# Mutating an antibody Fv against a GTP-binding protein

The surface that the Fv covers on its target, a GTP-binding protein, runs from a proline-rich stretch near the N-terminus across helices and short loops, mixing hydrophobic patches with charged side chains.

Target sequence: MPANLPPQYFEAEKTCRLAKRPEEKIAALEEMLAIMPKHKGTDHLRAELRGRIAKLTQLATKKSGVHRASMAIEKEGAAQ

Starting Fv: VH: QVQLVQSGAEVKKPGSSVKVSCKASGYTLTYSFMNWVRQAPGQGLEWMGRVNGYFGDTDYAEKFKKRVTITADKSTSTAYMELSSLRSEDTAVYYCARLSTPKGGLDYWGQGTLVTVSS VL: EIVLTQSPDFQSVTPKEKVTITCSANSASPLMYWYQQKPDQSPKLWVHGASKLASGVPSRFSGSGSGTDFTLTINSLEAEDAATYYCHHRSAEGNTFGGGTKVEIK

The predicted pose of the binder on its target:
């Protein structure tokens, strides 16, 4: 966790944990990602946030139909 | 109460630059993104870029990347957008707009600054 | 790059009638917002999270949709609703607006 993150980062993190709707979680994660400084020390954390956003986006856009169980997505350790 | 007050209208010649200011009050500039959006007469909204008020990092739309510079001055709570190499098609109203935290929309907008580019 | 296509460009609608505005994205756009803009005014945030009304927005407005297709609805048009409405996609990489839909009172 990088030092000197503003209060808004931690409020967004809390919002993400408490939110029930995928789009609310995604909005909070996008804010965290946008606040996170862009340098080598944060590359892994930013990649983790992007991965969570991608996963939630997939779930939100493919929630129709239970026959979409093949959506069990496998992403072998890849950061996006 | 949140308020964004922009600098006044400007008339510019082609090839010159313009720098528009946006003074923020009623919240802490360093805890938010400031966005810049323009609107040509009779046209739609066009996002230009944003600055992270805390770290100063920027993201620019590809169309403007080579000509726009967006900055934030923490000590004066003022954001700036500078557009260089002006052309007549850059005639527009330029808005600053704050990113809502954590809801994510642009919840407060400046009053707009008309920039007219003519010979 | 995300492209948002709004339809229609223009509607003239009898008071009290229903208005439907669509916004279609060329790929999944989970963060969708709507703005209302009246002539010579700054845009106002109208809907966030595709379906949540911003503070002060009348309940006759509703937003819906997910994935690539989104709708803003006015279930009974009032005179003060005459304006241009824009959809907006946001991500950490950037932002895109739709082309706008102008709504007038017939």
């Amino acid at each position: 966790m990088p030092a000197n993150l503003p209060p808004q980062y931690f409020e967004a993190e809390k919002t993400c944990r408490l939110a029930k709707r995928p789009e609310e979680k995604i909005a909070a994660l996008e804010e965290m990602l946008a606040i996170m400084p862009k340098h080598k020390g944060t590359d892994h954390l930013r990649a983790e946030l992007r991965g969570r956003i991608a996963k939630l986006t997939q779930l939100a856009t493919k929630k129709s139909g239970v026959h979409r169980a093949s959506m069990a997505i496998e992403k072998e350790g890849a950061a996006q | 109460q949140v308020q964004l007050v922009q600098s006044g209208a400007e008339v510019k010649k082609p090839g010159s630059s313009v720098k528009v200011s946006c003074k923020a009050s009623g919240y802490t500039l360093t805890y938010s993104f400031m966005n810049w959006v323009r609107q040509a007469p009779g046209q739609g909204l066009e996002w230009m870029g944003r600055v992270n008020g805390y770290f100063g990092d920027t993201d620019y739309a590809e169309k403007f990347k080579k000509r726009v510079t967006i900055t934030a001055d923490k000590s004066t709570s003022t954001a700036y957008m500078e557009l260089s190499s002006l052309r007549s098609e850059d005639t527009a109203v330029y808005y600053c707009a704050r990113l809502s935290t954590p809801k994510g929309g642009l919840d407060y907008w400046g009053q707009g600054t008309l920039v007219t580019v003519s010979s | 790059e995300i492209v948002l296509t709004q339809s229609p460009d223009f509607q003239s609608v009898t008071p009290k009638e229903k208005v439907t505005i669509t916004c279609s994205a060329n790929s999944a756009s989970p963060l969708m917002y709507w703005y209302q803009q009246k002539p010579d005014q700054s845009p106002k945030l109208w809907v966030h999270g595709a379906s949540k009304l911003a503070s002060g927005v009348p309940s006759r407005f509703s937003g819906s949709g997910s994935g690539t297709d989104f709708t803003l609805t006015i279930n009974s048009l009032e005179a003060e609703d005459a304006a241009t409405y824009y959809c907006h996609h946001r991500s950490a990489e950037g932002n895109t607006f739709g082309g706008g839909t102008k709504v007038e009172i017939k």

All structures and outcomes here come from computation, not experiment. Binder residues are marked HC (heavy chain) or LC (light chain), unmarked residues are the target's, and numbering is sequential along each chain. Each step mutates the parent, the best design so far.

At the start, HC aromatics cover P6, P7, A34 and I35, while the LC lies over I26, A27 and E30 and pairs with R21 and R50.

## Step 1: HC D59Q

Following HC D59Q, the complex is predicted to be about equally stable. In CDR-H2, the aspartate forms a salt bridge with K38, whereas the neutral glutamine finds no lasting partner. The bridge apparently adds little, and the parent stays.

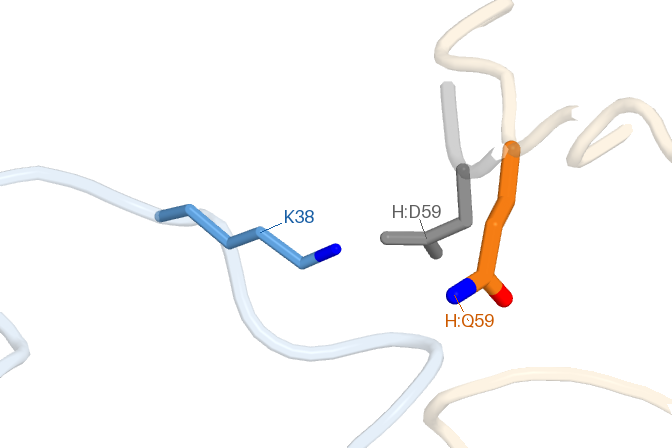
HC D59Q beside target K38, with the old side chain gray, the new one orange and target residues blue. In every panel, a dashed line is a polar contact in that particular model; the text counts only contacts that most of the models share.

## Step 2: LC S51E

For the LC S51E variant, predicted affinity holds roughly steady. This CDR-L2 position trades a hydrogen bond to R21 for a salt bridge. The cost of desolvating a carboxylate may offset the added attraction. The serine stays.

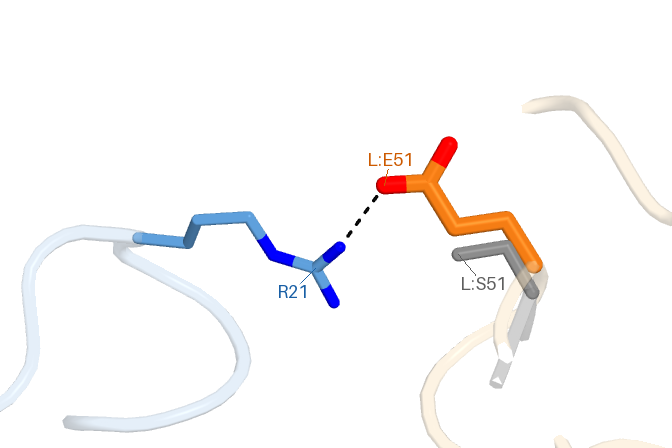
LC S51E beside target R21.

## Step 3: LC E93D

LC E93D improves predicted binding. Both acids form a salt bridge from CDR-L3 to R50, so the contacts show no difference. Aspartate, one methylene shorter, may give up less flexibility in making the same pair. This variant becomes the parent.

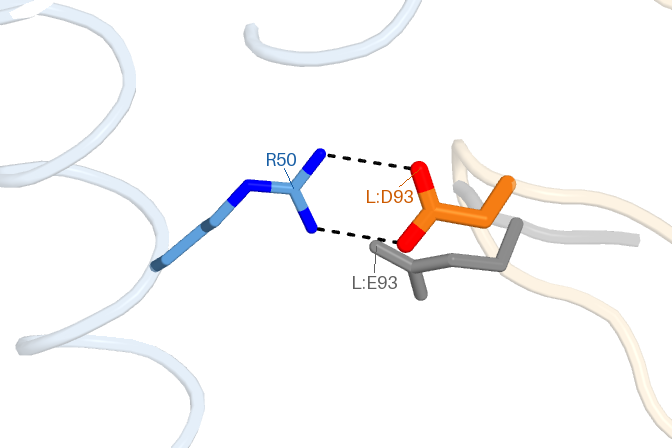
LC E93D beside target R50.

## Step 4: HC G104Y

The HC G104Y variant is predicted to bind far more strongly than the parent. The CDR-H3 glycine has no steady contact, but tyrosine lies against A27, A28 and E31. Small alanines plausibly leave room for a broad ring on this helix.

HC F33 now also touches E31, and hydrogen bonds form from HC N52 to Q8 and from LC R90 to the A27 backbone. In exchange, HC T101 releases E31 and HC Y31 releases Q8. The mutation is carried forward.

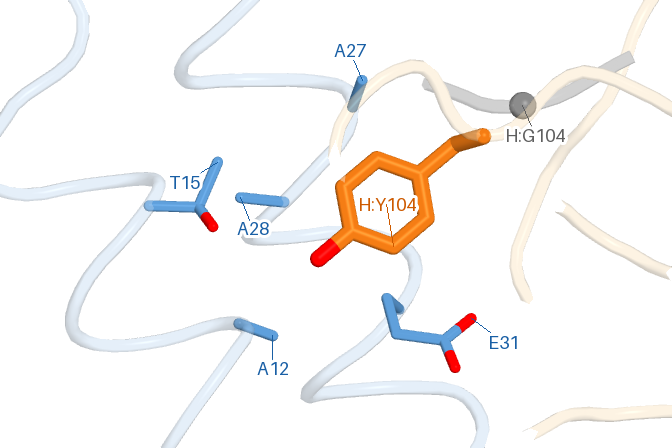
HC G104Y with target A12, T15, A27, A28 and E31.

## Step 5: LC L31D/S91T

The LC L31D/S91T variant is expected to bind much worse. In CDR-L1, leucine covers I26, A27 and E30, while aspartate only grazes A27. In CDR-L3, threonine rests against E30, which serine hardly reaches. The pose shifts, breaking the HC N52 bond to Q8. Neither mutation can be blamed individually, and the pair is dropped.

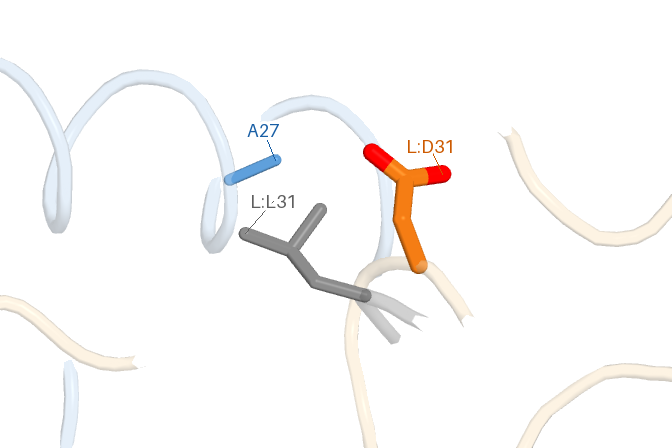
LC L31D near target A27, with the old binder superposed on the new pose.

## Step 6: HC L99S

Against the parent, HC L99S loses on predicted binding. The CDR-H3 leucine only brushes E31, and serine has no steady contact. Yet the binder moves, separating HC F33 from E31 and HC Y54 from P7. The leucine may support the loop's shape, and it stays.

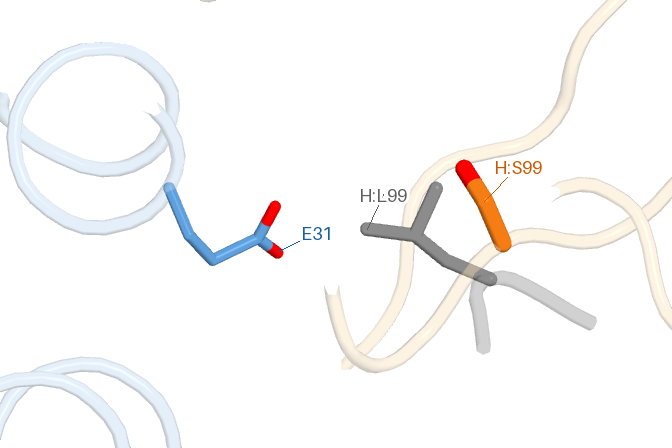
HC L99S near target E31.

## Step 7: HC Y54D

Following HC Y54D, the modelled complex is far less stable. The CDR-H2 tyrosine sits on P6 and P7, and aspartate holds neither. Proline rings pair well with aromatic faces, which a small carboxylate cannot mimic. The pose changes too, pulling HC Y104 off A27. The parent stands.

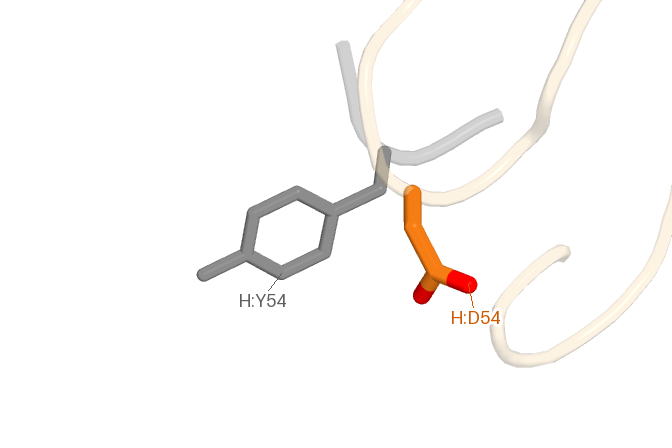
HC Y54D, with the old binder superposed on the new pose.

## Step 8: HC T30N/N52H

For the HC T30N/N52H variant, computed affinity declines. HC position 30, in CDR-H1, keeps its backbone hydrogen bond to Q8. In CDR-H2, histidine leans on I35 in place of the asparagine's bond to Q8, and HC Y54 loses P7. These losses may matter, but the mutations are not tested separately. Both are discarded.

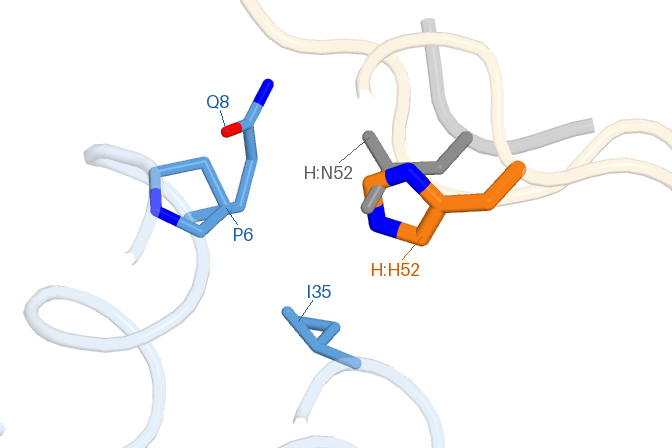
HC N52H with target P6, Q8 and I35.

## Step 9: HC Y104L

HC Y104L greatly weakens predicted binding. Leucine keeps none of the tyrosine's contacts with A27, A28 and E31, the pose shifts, and LC R90 loses its bond to the A27 backbone. Hydrophobicity alone seems insufficient without the ring's reach and flat face. Tyrosine stays.

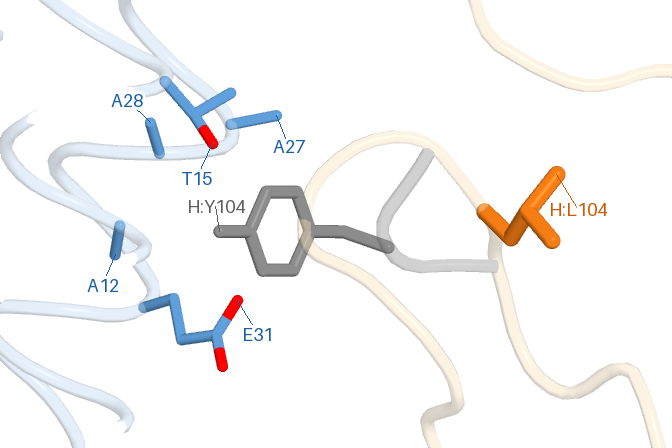
HC Y104L with target A12, T15, A27, A28 and E31.

## Step 10: HC D57E/LC L31D

The HC D57E/LC L31D variant is expected to bind more strongly than the parent. Neither acid at HC position 57, in CDR-H2, has a steady target contact. LC D31 keeps the leucine's contact with A27 but gives up I26 and E30.

The contacts do not explain the gain, and neither mutation is isolated. LC L31D also features in the step 5 loss, so its partner mutation seems to matter. Both enter the new parent.

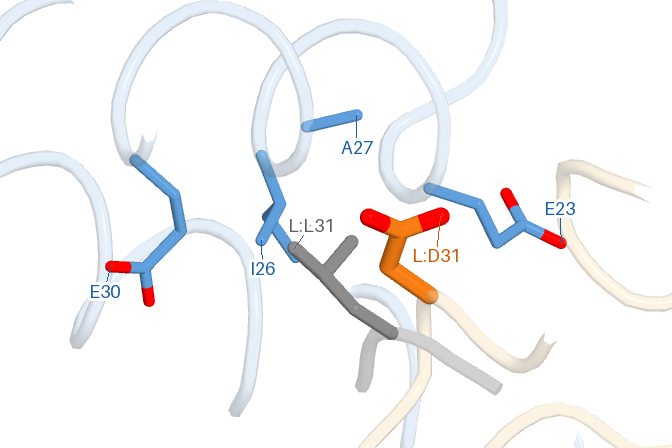
LC L31D with target E23, I26, A27 and E30.

## Step 11: HC S32V

The HC S32V variant is predicted to bind the target less well. In CDR-H1, valine reaches P6, Q8 and I35, where serine has no steady contact. However, HC Y104 loses A27, A28 and E31, so the extra bulk seems to buy local packing at the expense of a more valuable patch. Serine is retained.

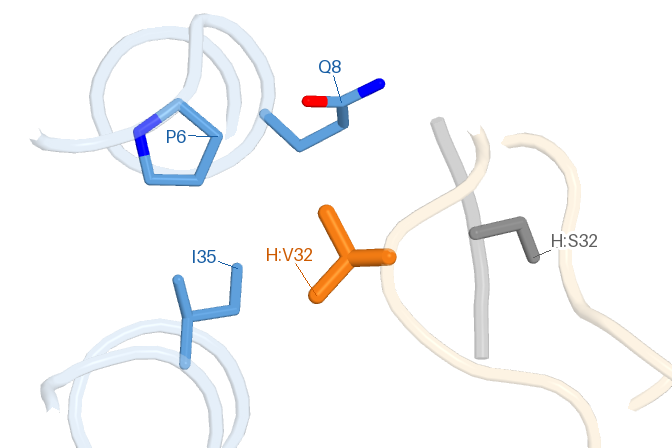
HC S32V with target P6, Q8 and I35.

## Step 12: HC D59R/LC A28G

Against the parent, HC D59R/LC A28G loses heavily on predicted binding. In the parent, HC D59 pairs with K38, and LC A28 in CDR-L1 skims T57 and T61. The variant cannot be placed reliably, so its contacts are unknown. Arginine could repel K38 and glycine could loosen the loop, but the effects are inseparable. Neither is kept.

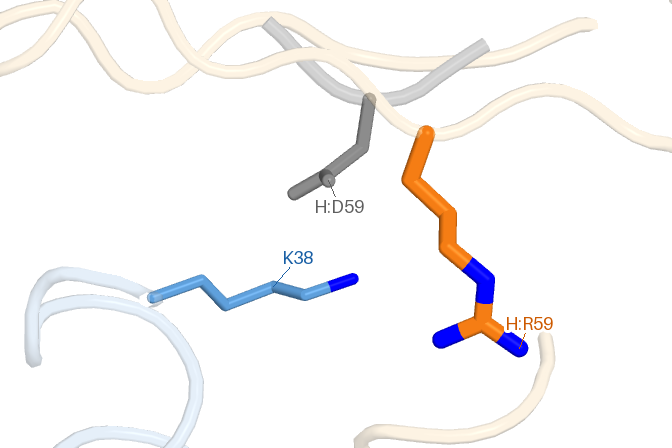
HC D59R near target K38.

## Step 13: HC F55Y

Following HC F55Y, the complex is computed to be about as stable as before. The CDR-H2 phenylalanine rests on N4 and P6, while tyrosine keeps P6 and hydrogen-bonds to the N4 backbone. The shared ring appears to matter more than the hydroxyl. The parent is unchanged.

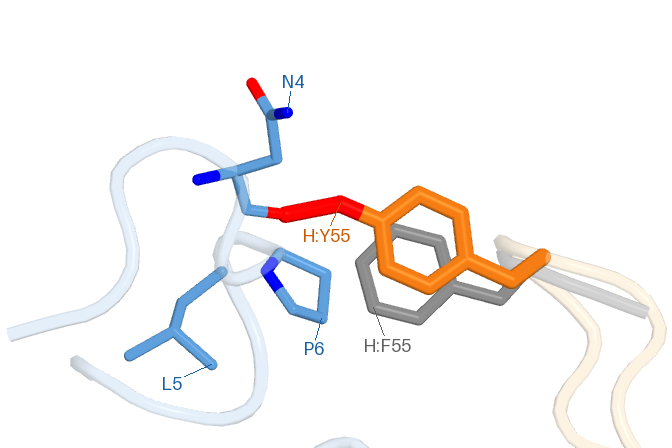
HC F55Y with target N4, L5 and P6, the old binder superposed on the new pose.

## Step 14: HC Y104L

For HC Y104L, now made in the step 10 parent, predicted affinity declines sharply. Leucine again fails to hold A27, A28 or E31. As the binder moves, HC P102 leaves T15 and LC G49 loses its backbone bond to R21. The preference for tyrosine holds in both backgrounds, and it stays.

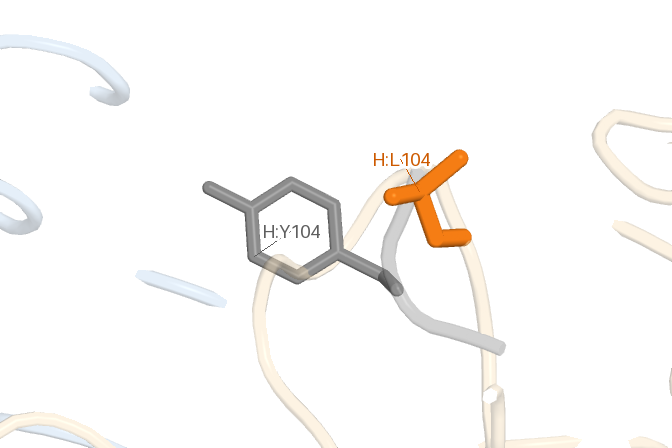
HC Y104L, with the old binder superposed on the new pose.

## Step 15: LC Y33E

LC Y33E markedly weakens modelled binding. This CDR-L1 tyrosine makes only a glancing contact with A27, and glutamate makes no steady one. The larger change is that HC Y104 loses all three partners. LC Y33 may brace that ring, or the added charge may suit this acidic helix poorly. The mutation is dropped.

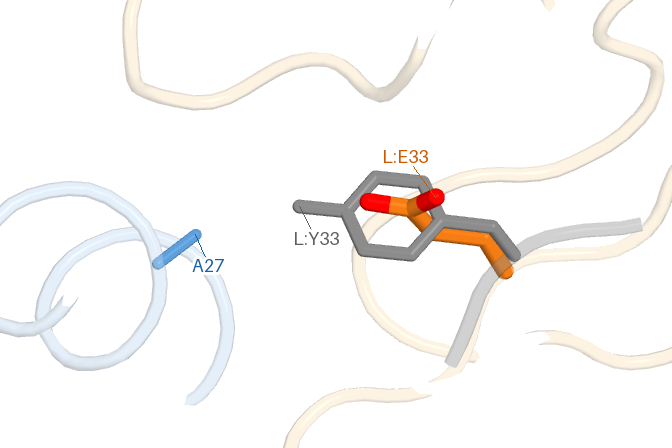
LC Y33E near target A27.

## Step 16: LC D31E

The LC D31E variant is predicted to bind less strongly than the parent. Both acids touch A27, so the contacts offer no explanation. The longer side chain might carry its charge closer to E23 or E30. Aspartate stays.

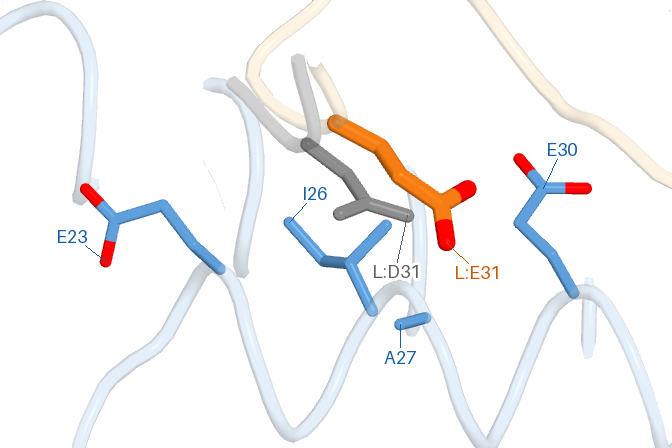
LC D31E with target E23, I26, A27 and E30.

## Step 17: HC F55Q

The HC F55Q variant is expected to bind far worse. Phenylalanine covers N4 and P6, whereas with glutamine no trustworthy pose emerges. Since tyrosine is tolerated here, the likely cause is the loss of an aromatic face. The parent is kept.

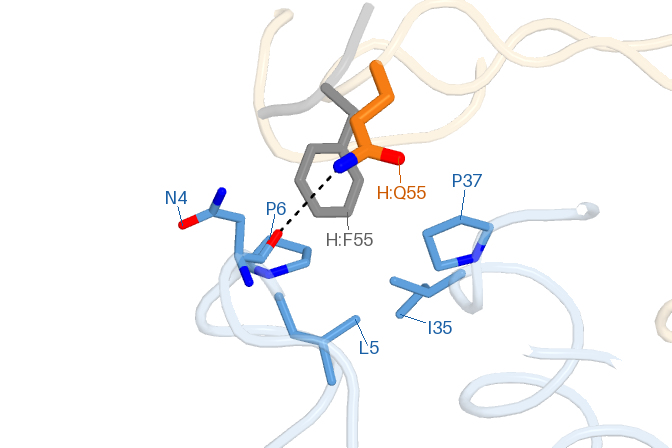
HC F55Q with target N4, L5, P6, I35 and P37.

## Step 18: HC D59N/LC D31H

Against the parent, HC D59N/LC D31H is predicted to lose by a wide margin. HC N59 hydrogen-bonds to K38 in place of the salt bridge, and LC H31 still touches A27. The pose shifts, costing HC F33 its contact with I35 and HC Y104 its contact with A27. The tie in step 1 casts suspicion on the histidine, but neither mutation is isolated. Both are dropped.

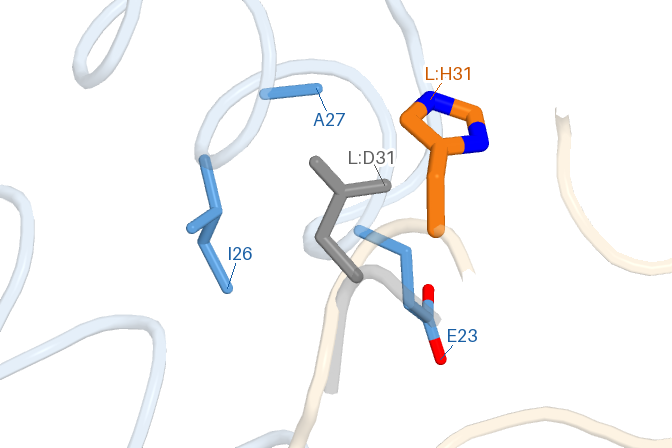
LC D31H with target E23, I26 and A27.

## The final design

The best design overall is the step 10 variant, carrying HC D57E/G104Y and LC L31D/E93D. Its interface is modelled with confidence, and it is predicted to bind far better than the start.

Final Fv: VH: QVQLVQSGAEVKKPGSSVKVSCKASGYTLTYSFMNWVRQAPGQGLEWMGRVNGYFGETDYAEKFKKRVTITADKSTSTAYMELSSLRSEDTAVYYCARLSTPKYGLDYWGQGTLVTVSS VL: EIVLTQSPDFQSVTPKEKVTITCSANSASPDMYWYQQKPDQSPKLWVHGASKLASGVPSRFSGSGSGTDFTLTINSLEAEDAATYYCHHRSADGNTFGGGTKVEIK

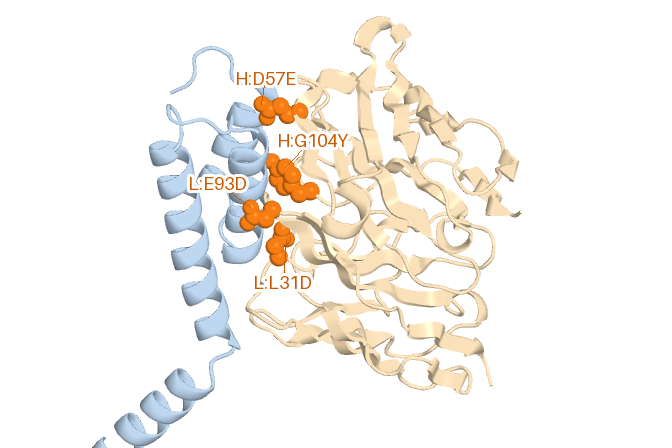
The whole final complex, with the target pale blue, the binder pale orange and side chains that differ from the start as orange spheres.

## What this target wants from a binder

The predictions favor aromatic rings on two patches. HC Y104 covers A27, A28 and E31, while HC Y54 and either phenylalanine or tyrosine at HC position 55 cover the N-terminal stretch around P6. Between them, HC F33, never mutated, lies on E31, A34 and I35.

Among polar contacts, aspartate is preferred to glutamate at LC position 93, opposite R50. The same holds at LC position 31, although its advantage over leucine is unproven. Salt bridges to K38 and R21 appear optional.

The predictions argue against replacing HC Y54, HC F55 or HC Y104 with non-aromatic side chains, or enlarging HC S32 to valine. They also favor keeping HC L99 and LC Y33, which make little direct contact but seem to hold the rest of the interface in place.